The starting design is a nanobody that lies across helices of its target, a eukaryotic 14-3-3 domain-containing protein, touching them with all three CDR loops and part of its framework. The interfaces described here are computer models, and every effect on binding is predicted from them rather than measured.

Target sequence: MAVVPENLSREQYVYLAKLAEQAKRYEEMVSFMEKLVVGSAAAGSELTVEERNLLSVAYKNVIGSLWAAWRIVLSIEQKEESRVDKDRP

Starting nanobody: QVQLQESGGGLVQPGGSLRLSCAASGSFMNAFLAGWYRQAPGKQREQVATILITGRIVYADSVKGRFTISRDNAKNTVYLQMNSLKPEDTAVYYCNAYIFSDSDLLRESWGQGTQVTVSS

Modelled complex:
Amino acid sequence: MAVVPENLSREQYVYLAKLAEQAKRYEEMVSFMEKLVVGSAAAGSELTVEERNLLSVAYKNVIGSLWAAWRIVLSIEQKEESRVDKDRP
Amino acid sequence: QVQLQESGGGLVQPGGSLRLSCAASGSFMNAFLAGWYRQAPGKQREQVATILITGRIVYADSVKGRFTISRDNAKNTVYLQMNSLKPEDTAVYYCNAYIFSDSDLLRESWGQGTQVTVSS
Repeated sequence: MAVVPENLSREQYVYLAKLAEQAKRYEEMVSFMEKLVVGSAAAGSELTVEERNLLSVAYKNVIGSLWAAWRIVLSIEQKEESRVDKDRP
Repeated sequence: QVQLQESGGGLVQPGGSLRLSCAASGSFMNAFLAGWYRQAPGKQREQVATILITGRIVYADSVKGRFTISRDNAKNTVYLQMNSLKPEDTAVYYCNAYIFSDSDLLRESWGQGTQVTVSS
């Protein structure tokens, strides 16, 4: 993934995120929205409806299936930790 | 709605250590961009440490090598281990995350803040 530009305005990150979405480059889209979110949090400002929707789209396309798989792995690990503690030699 | 509560702040001498905790009232499995921010009097809030959506961690340059962020989803908690503390680290520390729910839109959540004071 290319290095995300620093110190862009919120509007510039929104523009780049929309461009990345159109190109189906969802990992880049996530990176642009991460910069926007961290900057917004530092400035104490809320995301607009448009910005929240873009973050949700990026999340669903990059993290959704990984998140589902990770939740399954975590459930297995928690169960195995309990059984392993009881079964230790 | 998931609520965040910080703890672990206090008064410490320079060079000392503190561990901040941020406990969530619900599952952290859907929490993204969990991180710590701080604000000193008369200064803008600044990012301290953030766990990115992919799991990669980003630290502010001023804390690299001294602070460590971690999360324990089983305990619904994110931690900030602060070592080699300096007077410049004096601030209110806030934890923040974005929570996604099947029934709700993506929502930002902030804790109330915990004071860290580093002084002789």

Numbering runs sequentially along each chain, without an antibody scheme. The binder's CDR1 and CDR2 gather around target Glu34 and Tyr59, while CDR3 stretches from a hydrophobic patch at target Val37, Leu47 and Leu55 to Lys60. The framework rests on target Val38, Ala41 and Ala42. Each step changes the binder's parent sequence, the best design so far.

The first step combines Leu52Phe in CDR2, where leucine packs against target Glu34, with Leu105Gln in CDR3, where it grazes target Arg52. The prediction is about level, so the parent stays. Phenylalanine adds target Val38, but neighbouring Ile53 loses its backbone hydrogen bond to Glu34, perhaps cancelling any benefit.

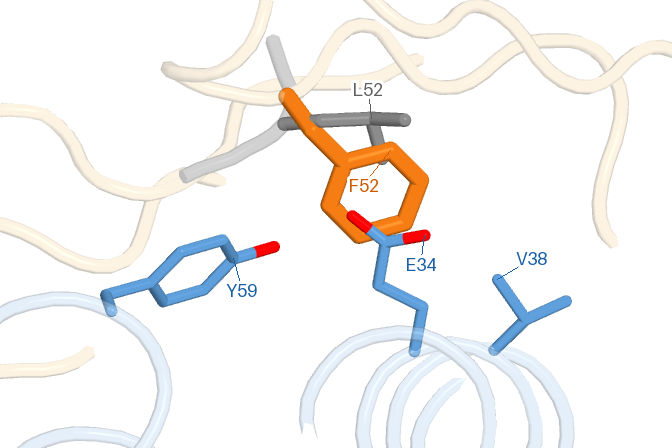
Leu52Phe beside target Glu34, Val38 and Tyr59, with the old side chain gray, the new one orange and target residues blue. Each close-up shows one of several predicted models, with close polar atoms joined by dashes; the description keeps to bonds found in a majority of the models.

Next come Phe28Asp, at a CDR1 position with no steady contact, and Tyr98Trp, where the CDR3 tyrosine lies on target Val37, Leu47 and Leu55. The pair comes out ahead in the prediction and is carried forward. Tryptophan keeps those partners and adds target Arg52, while Asp28 makes no lasting contact. The larger ring plausibly covers the hydrophobic patch better, though its effect is not isolated.

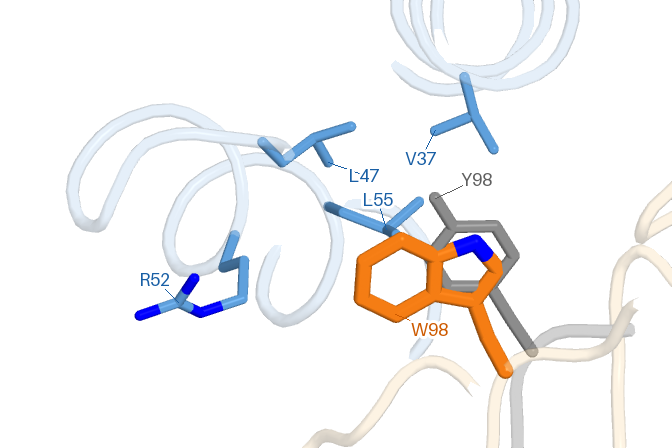
Tyr98Trp among target Val37, Leu47, Arg52 and Leu55.

Ile53Leu alters a residue touching target Val30, Glu34 and Tyr59, and Asp104Gly removes a CDR3 salt bridge to target Lys60. The result is a large predicted loss. The variant cannot be placed reliably, so its contacts offer no explanation.

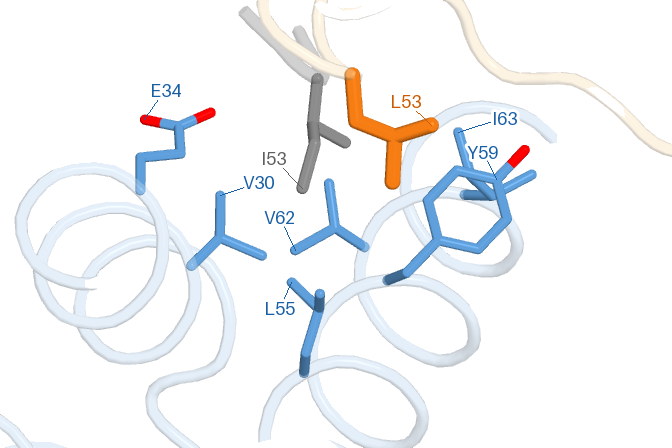
Ile53Leu, overlaid on the earlier pose, near target Val30, Glu34 and Tyr59.

Ile53Trp enlarges the same residue, alongside Asn96Phe at a CDR3 position without steady contact. This variant comes out far behind in the prediction. Again no dependable pose emerges; either bulky ring might be hard to accommodate.

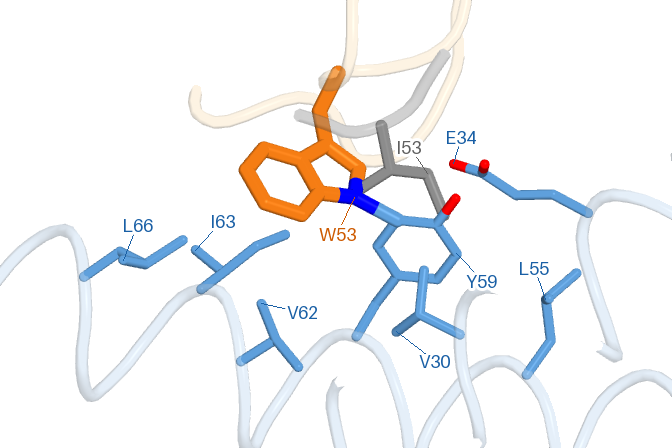
Ile53Trp near target Val30, Glu34, Tyr59 and Ile63.

Leu52Tyr and Thr54Val replace CDR2 residues that respectively pack against and brush target Glu34. A predicted loss follows. Tyrosine still meets Glu34, valine drifts out of contact, and the binder shifts, trading several contacts for others without revealing a single cause.

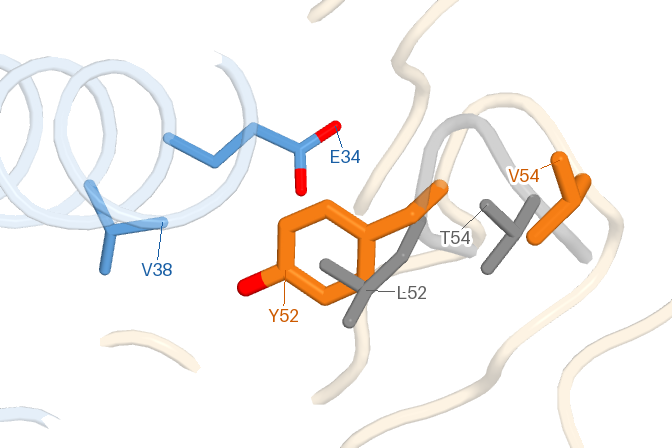
Leu52Tyr and Thr54Val near target Glu34 and Val38, with the old binder overlaid on the new pose.

Leu52Ala trims the side chain resting on target Glu34, while Asp102Arg reverses a CDR3 charge that has no steady partner. Together they give a predicted gain and enter the parent sequence. Ala52 only grazes target Glu34 and Tyr59, and Arg102 brushes target Gln78. The pose shifts, however, and binder Arg56 now forms a salt bridge with Glu34. The smaller residue may make room for this pairing.

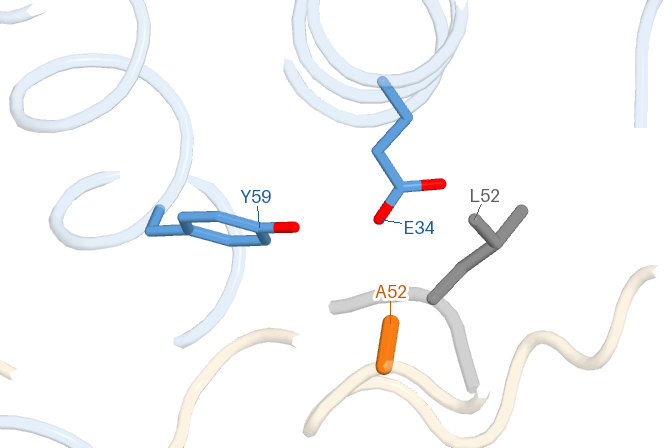
Leu52Ala near target Glu34 and Tyr59, with the old binder overlaid on the new pose.

Phe32His changes a CDR1 ring lying against target Tyr59, Ile63 and Trp67, and Arg56Leu removes the salt bridge partner of Glu34. The predicted loss is large. No trustworthy pose remains, possibly because a hydrophobic contact turns polar just as a charge pair disappears.

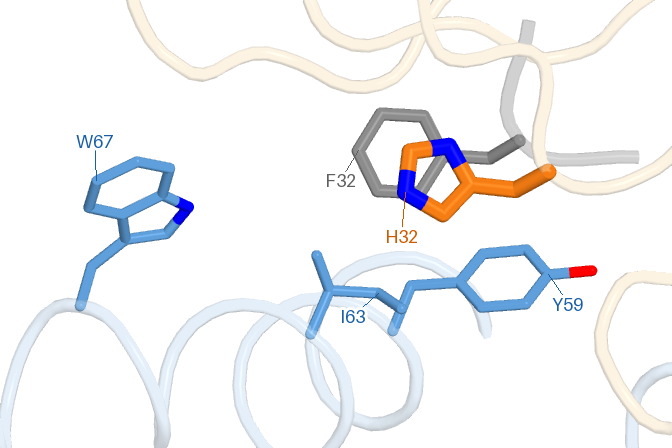
Phe32His beside target Tyr59, Ile63 and Trp67.

In the following step, Leu33Trp enlarges a CDR1 contact with target Glu34 and Val37, and Phe100Gln replaces a CDR3 ring on target Ser56, Lys60 and Trp67. The design comes out far behind in the prediction. Tryptophan adds target Val38 and Tyr59, but glutamine only skims Lys60. Wider contact at one site apparently fails to repay lost packing at another, or the tryptophan itself fits poorly.

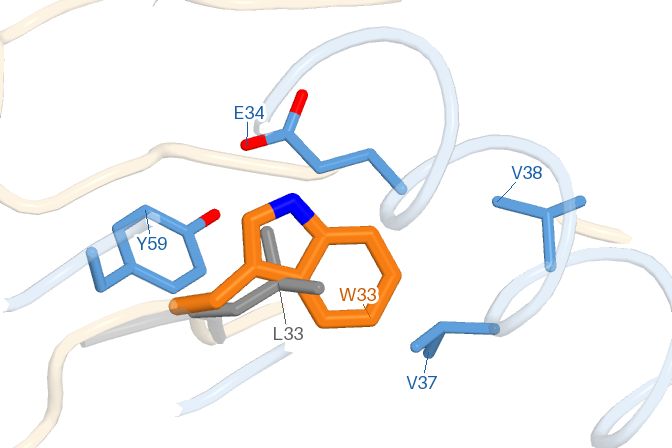
Leu33Trp among target Glu34, Val37, Val38 and Tyr59.

Arg56Thr shortens the residue paired with target Glu34, while Phe100Tyr adds a hydroxyl to the ring on target Ser56, Lys60 and Trp67. This is a predicted loss. Threonine has no steady partner, and tyrosine hydrogen-bonds to Lys60 but leaves Ser56 and Trp67. The new bond probably cannot offset the missing salt bridge and packing.

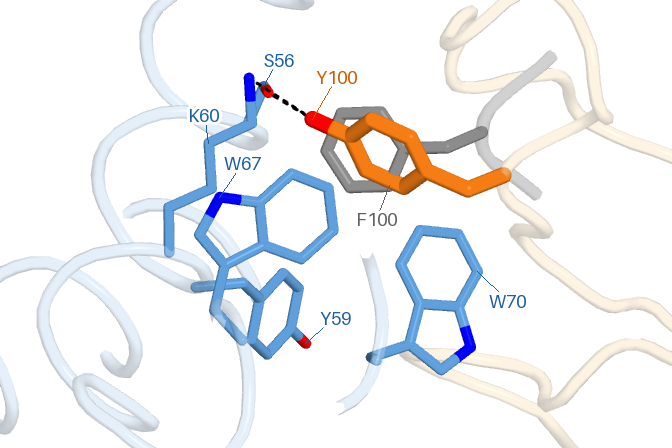
Phe100Tyr near target Ser56, Lys60 and Trp67.

Phe32Leu puts an aliphatic side chain where the ring meets target Tyr59, Ile63 and Trp67, and Ser101Asn alters a CDR3 residue without steady contact. The variant comes out ahead in the prediction and becomes the parent sequence. Leucine keeps only Tyr59 and Asn101 stays free, but binder Met29 now reaches Trp67 and Ile53 settles on Tyr59. A smaller hydrophobic residue may let its neighbours fit better.

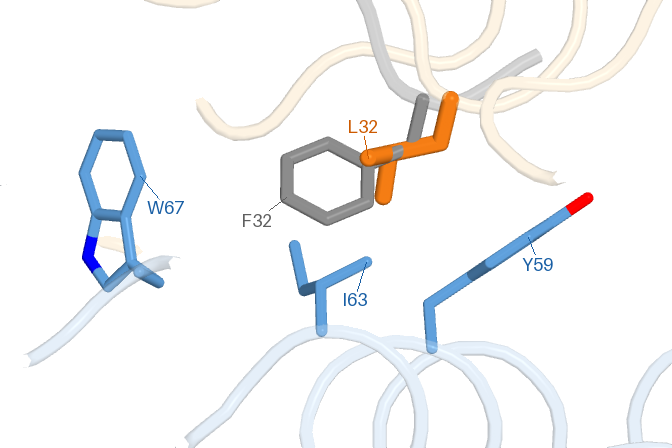
Phe32Leu beside target Tyr59, Ile63 and Trp67.

Ile53Leu is now paired with Arg56Tyr. The isoleucine rests on target Tyr59, and the arginine has a hydrogen bond to target Ser31 as well as its bridge to Glu34. A large predicted loss results. Leucine merely brushes target Ile63, and tyrosine packs on Glu34 without either polar link, so both sites are likely weakened.

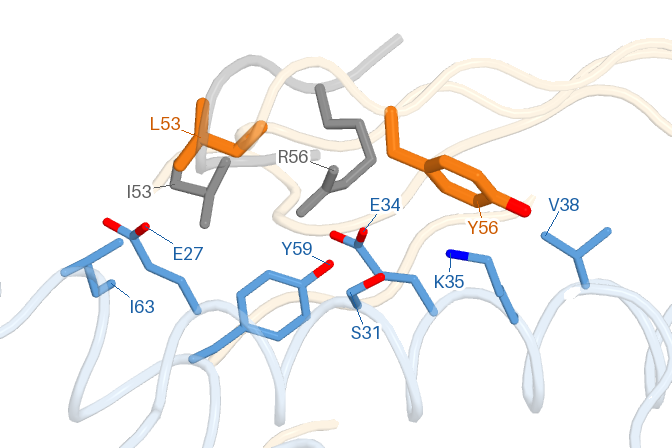
Arg56Tyr and Ile53Leu near target Ser31, Glu34, Tyr59 and Ile63.

Ile99Leu, at a CDR3 position lacking steady contact, accompanies Asp104Gly, which removes the bridge to target Lys60. The prediction hardly moves, and the parent is retained. Leu99 remains free, while glycine lightly touches target Lys60, Trp67 and Leu74. This salt bridge seems dispensable here, perhaps because water competes well for exposed charges.

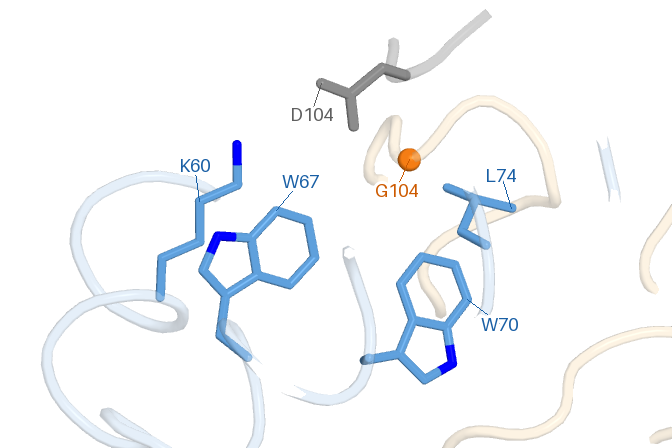
Asp104Gly near target Lys60, Trp67 and Leu74.

Arg56Tyr with Asp104Ser neutralizes the residues bridging to target Glu34 and Lys60. They come out behind in the prediction. Tyrosine lies against Glu34, and Ser104 makes a backbone hydrogen bond to Lys60. Since losing Asp104 was just tolerated, the missing arginine is the likelier cause.

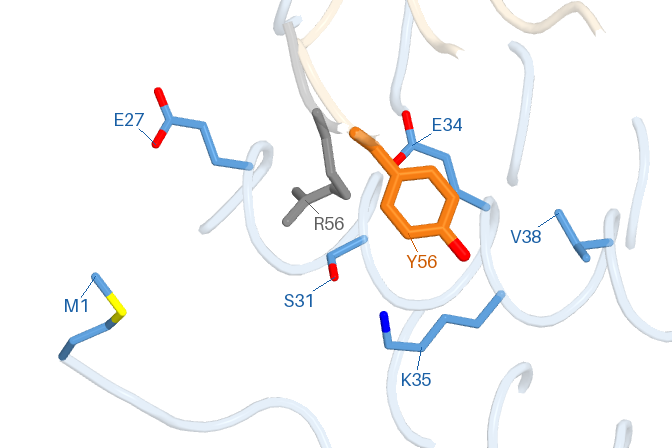
Arg56Tyr near target Ser31, Glu34, Lys35 and Val38.

Arg56Tyr again replaces the partner of target Ser31 and Glu34, this time with Phe100Met at the contact with target Ser56 and Lys60. The outcome is a large predicted loss. Tyrosine offers only packing on Glu34, and methionine keeps Lys60 alone, suggesting that a flexible chain substitutes poorly for the flat ring.

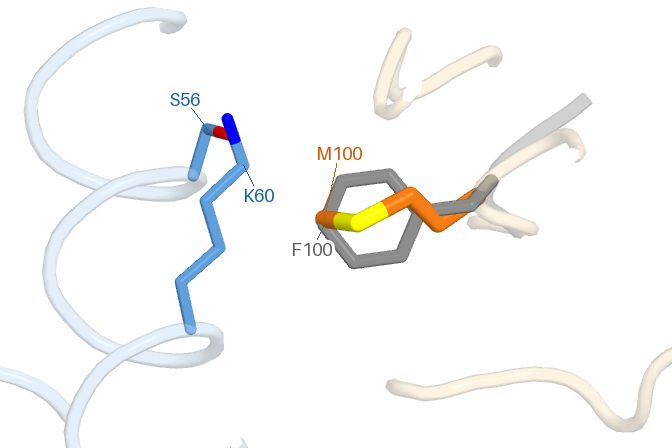
Phe100Met beside target Ser56 and Lys60.

Met29Trp enlarges the CDR1 residue on target Trp67, and Val58Tyr alters a CDR2 position with no steady partner. The pair comes out behind in the prediction. Tyr58 hydrogen-bonds to target Glu34 and packs against it and Lys35, but Trp29 loses contact. Giving up Trp67 may cost more than the tyrosine supplies.

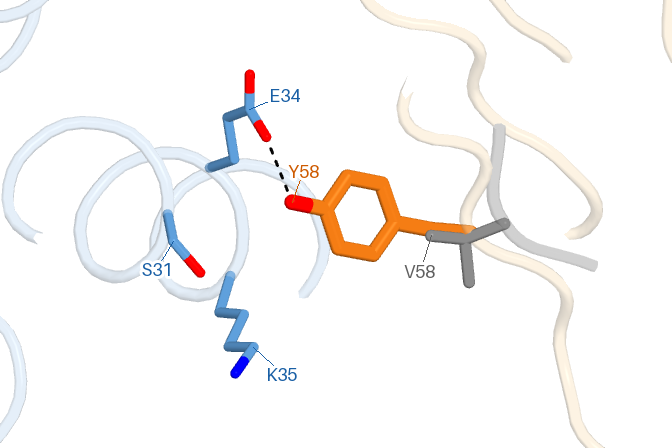
Val58Tyr near target Ser31, Glu34 and Lys35.

Arg107Val removes a CDR3 positive charge close to target Arg52, while Arg56Tyr replaces the link to target Ser31 and Glu34. The combination brings a predicted loss. Valine grazes Arg52 and tyrosine rests on Glu34. Any relief from repulsion seems too small to cover the lost salt bridge.

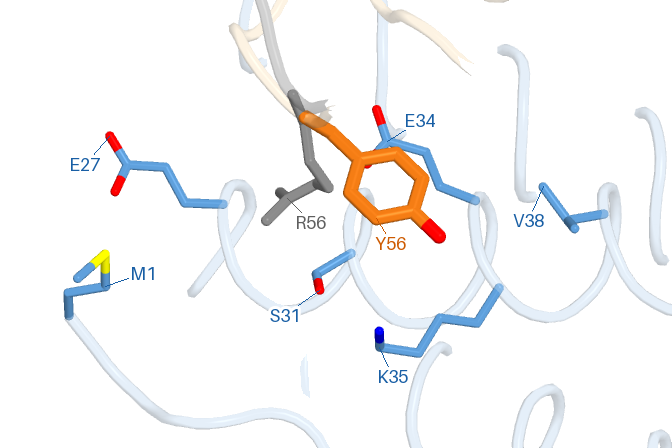
Arg56Tyr beside target Ser31, Glu34 and Lys35.

Asp104Gly removes the bridge to target Lys60 together with Leu106Ser, where the CDR3 leucine packs on target Leu55 and Ser56 and makes a backbone hydrogen bond to Arg52. The variant comes out behind in the prediction. Glycine has no steady contact, and serine only skims Arg52. Given the earlier tolerance of Gly104, losing the leucine's hydrophobic surface is the more probable cause.

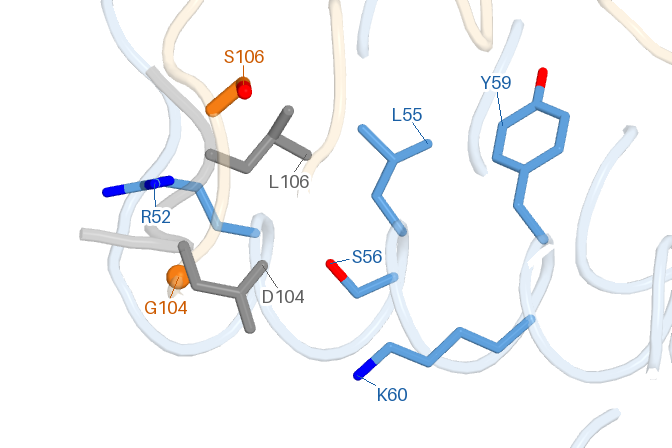
Leu106Ser and Asp104Gly near target Arg52, Leu55, Ser56 and Lys60.

Leu32Asp brings a charge to the contact with target Tyr59, and Phe100Tyr modifies the ring on target Ser56 and Lys60. Here there is a predicted loss. Aspartate still touches Tyr59 and Tyr100 hydrogen-bonds to Ser56, while binder Met29 leaves Trp67. Shielding a carboxylate from water against an aromatic ring is probably costly.

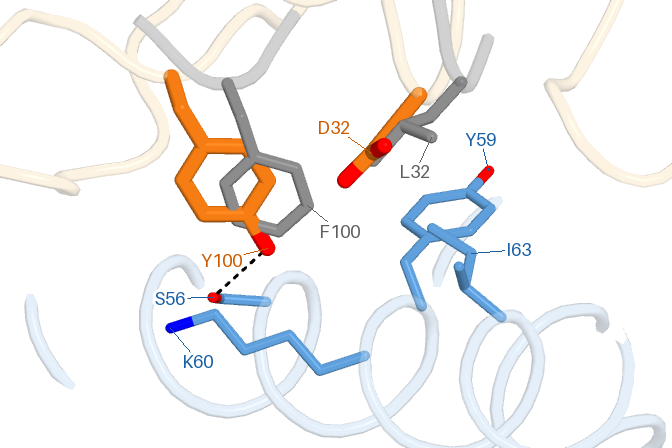
Phe100Tyr and Leu32Asp near target Ser56, Tyr59 and Lys60.

Ile53Leu, at the contact with target Tyr59, is joined by Arg56His, at the link to target Ser31 and Glu34. The design comes out behind in the prediction. Leucine again just brushes target Ile63. Histidine hydrogen-bonds to Glu34 but, being shorter and mostly neutral, likely replaces only part of what arginine provides.

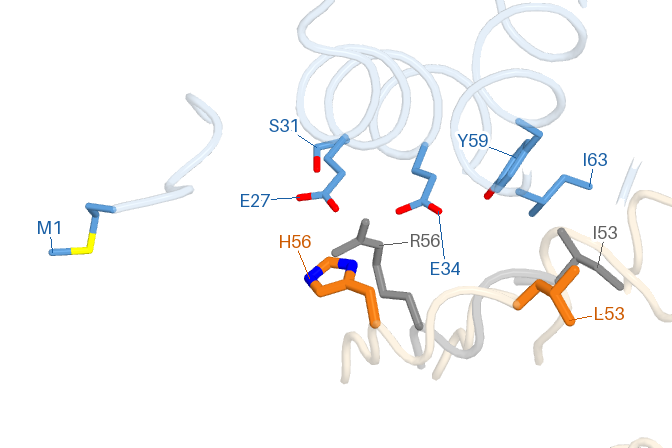
Arg56His and Ile53Leu near target Ser31, Glu34, Tyr59 and Ile63.

The best design overall carries Phe28Asp, Phe32Leu, Leu52Ala, Tyr98Trp, Ser101Asn and Asp102Arg. It comes out far ahead of the start in the prediction, with moderate confidence in its modelled interface.

Final nanobody: QVQLQESGGGLVQPGGSLRLSCAASGSDMNALLAGWYRQAPGKQREQVATIAITGRIVYADSVKGRFTISRDNAKNTVYLQMNSLKPEDTAVYYCNAWIFNRSDLLRESWGQGTQVTVSS

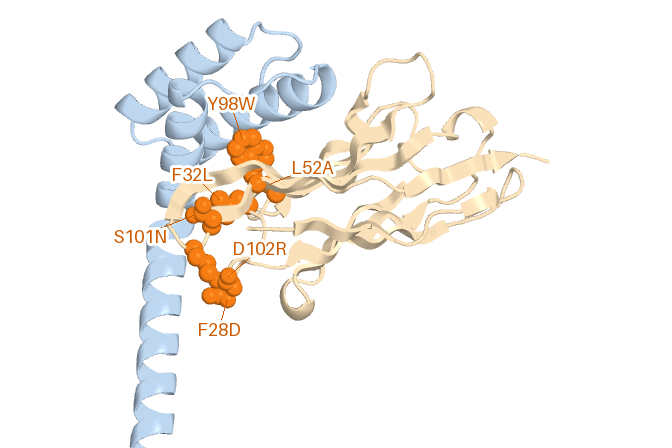
The final complex, with the target pale blue, the binder pale orange and side chains that differ from the start as orange spheres.

Because the changes come in pairs, each position's preference remains an inference. The predictions favor broad hydrophobic cover of the target's Val37, Leu47 and Leu55 patch, supplied by binder Trp98 and Leu106, with Phe100 lying on target Ser56 and Lys60. Around target Tyr59 and Trp67 they favor the medium-sized nonpolar side chains of binder Leu32, Ile53 and Met29. Target Glu34 appears to want a long, positive partner in Arg56, with a small residue at binder position 52, whereas the bridge from Asp104 to target Lys60 looks optional. The substitutions to avoid, on these predictions, are polar residues at binder positions 32 and 106, tryptophan at 29 or 33, and the replacements tried for Ile53, Arg56 and Phe100.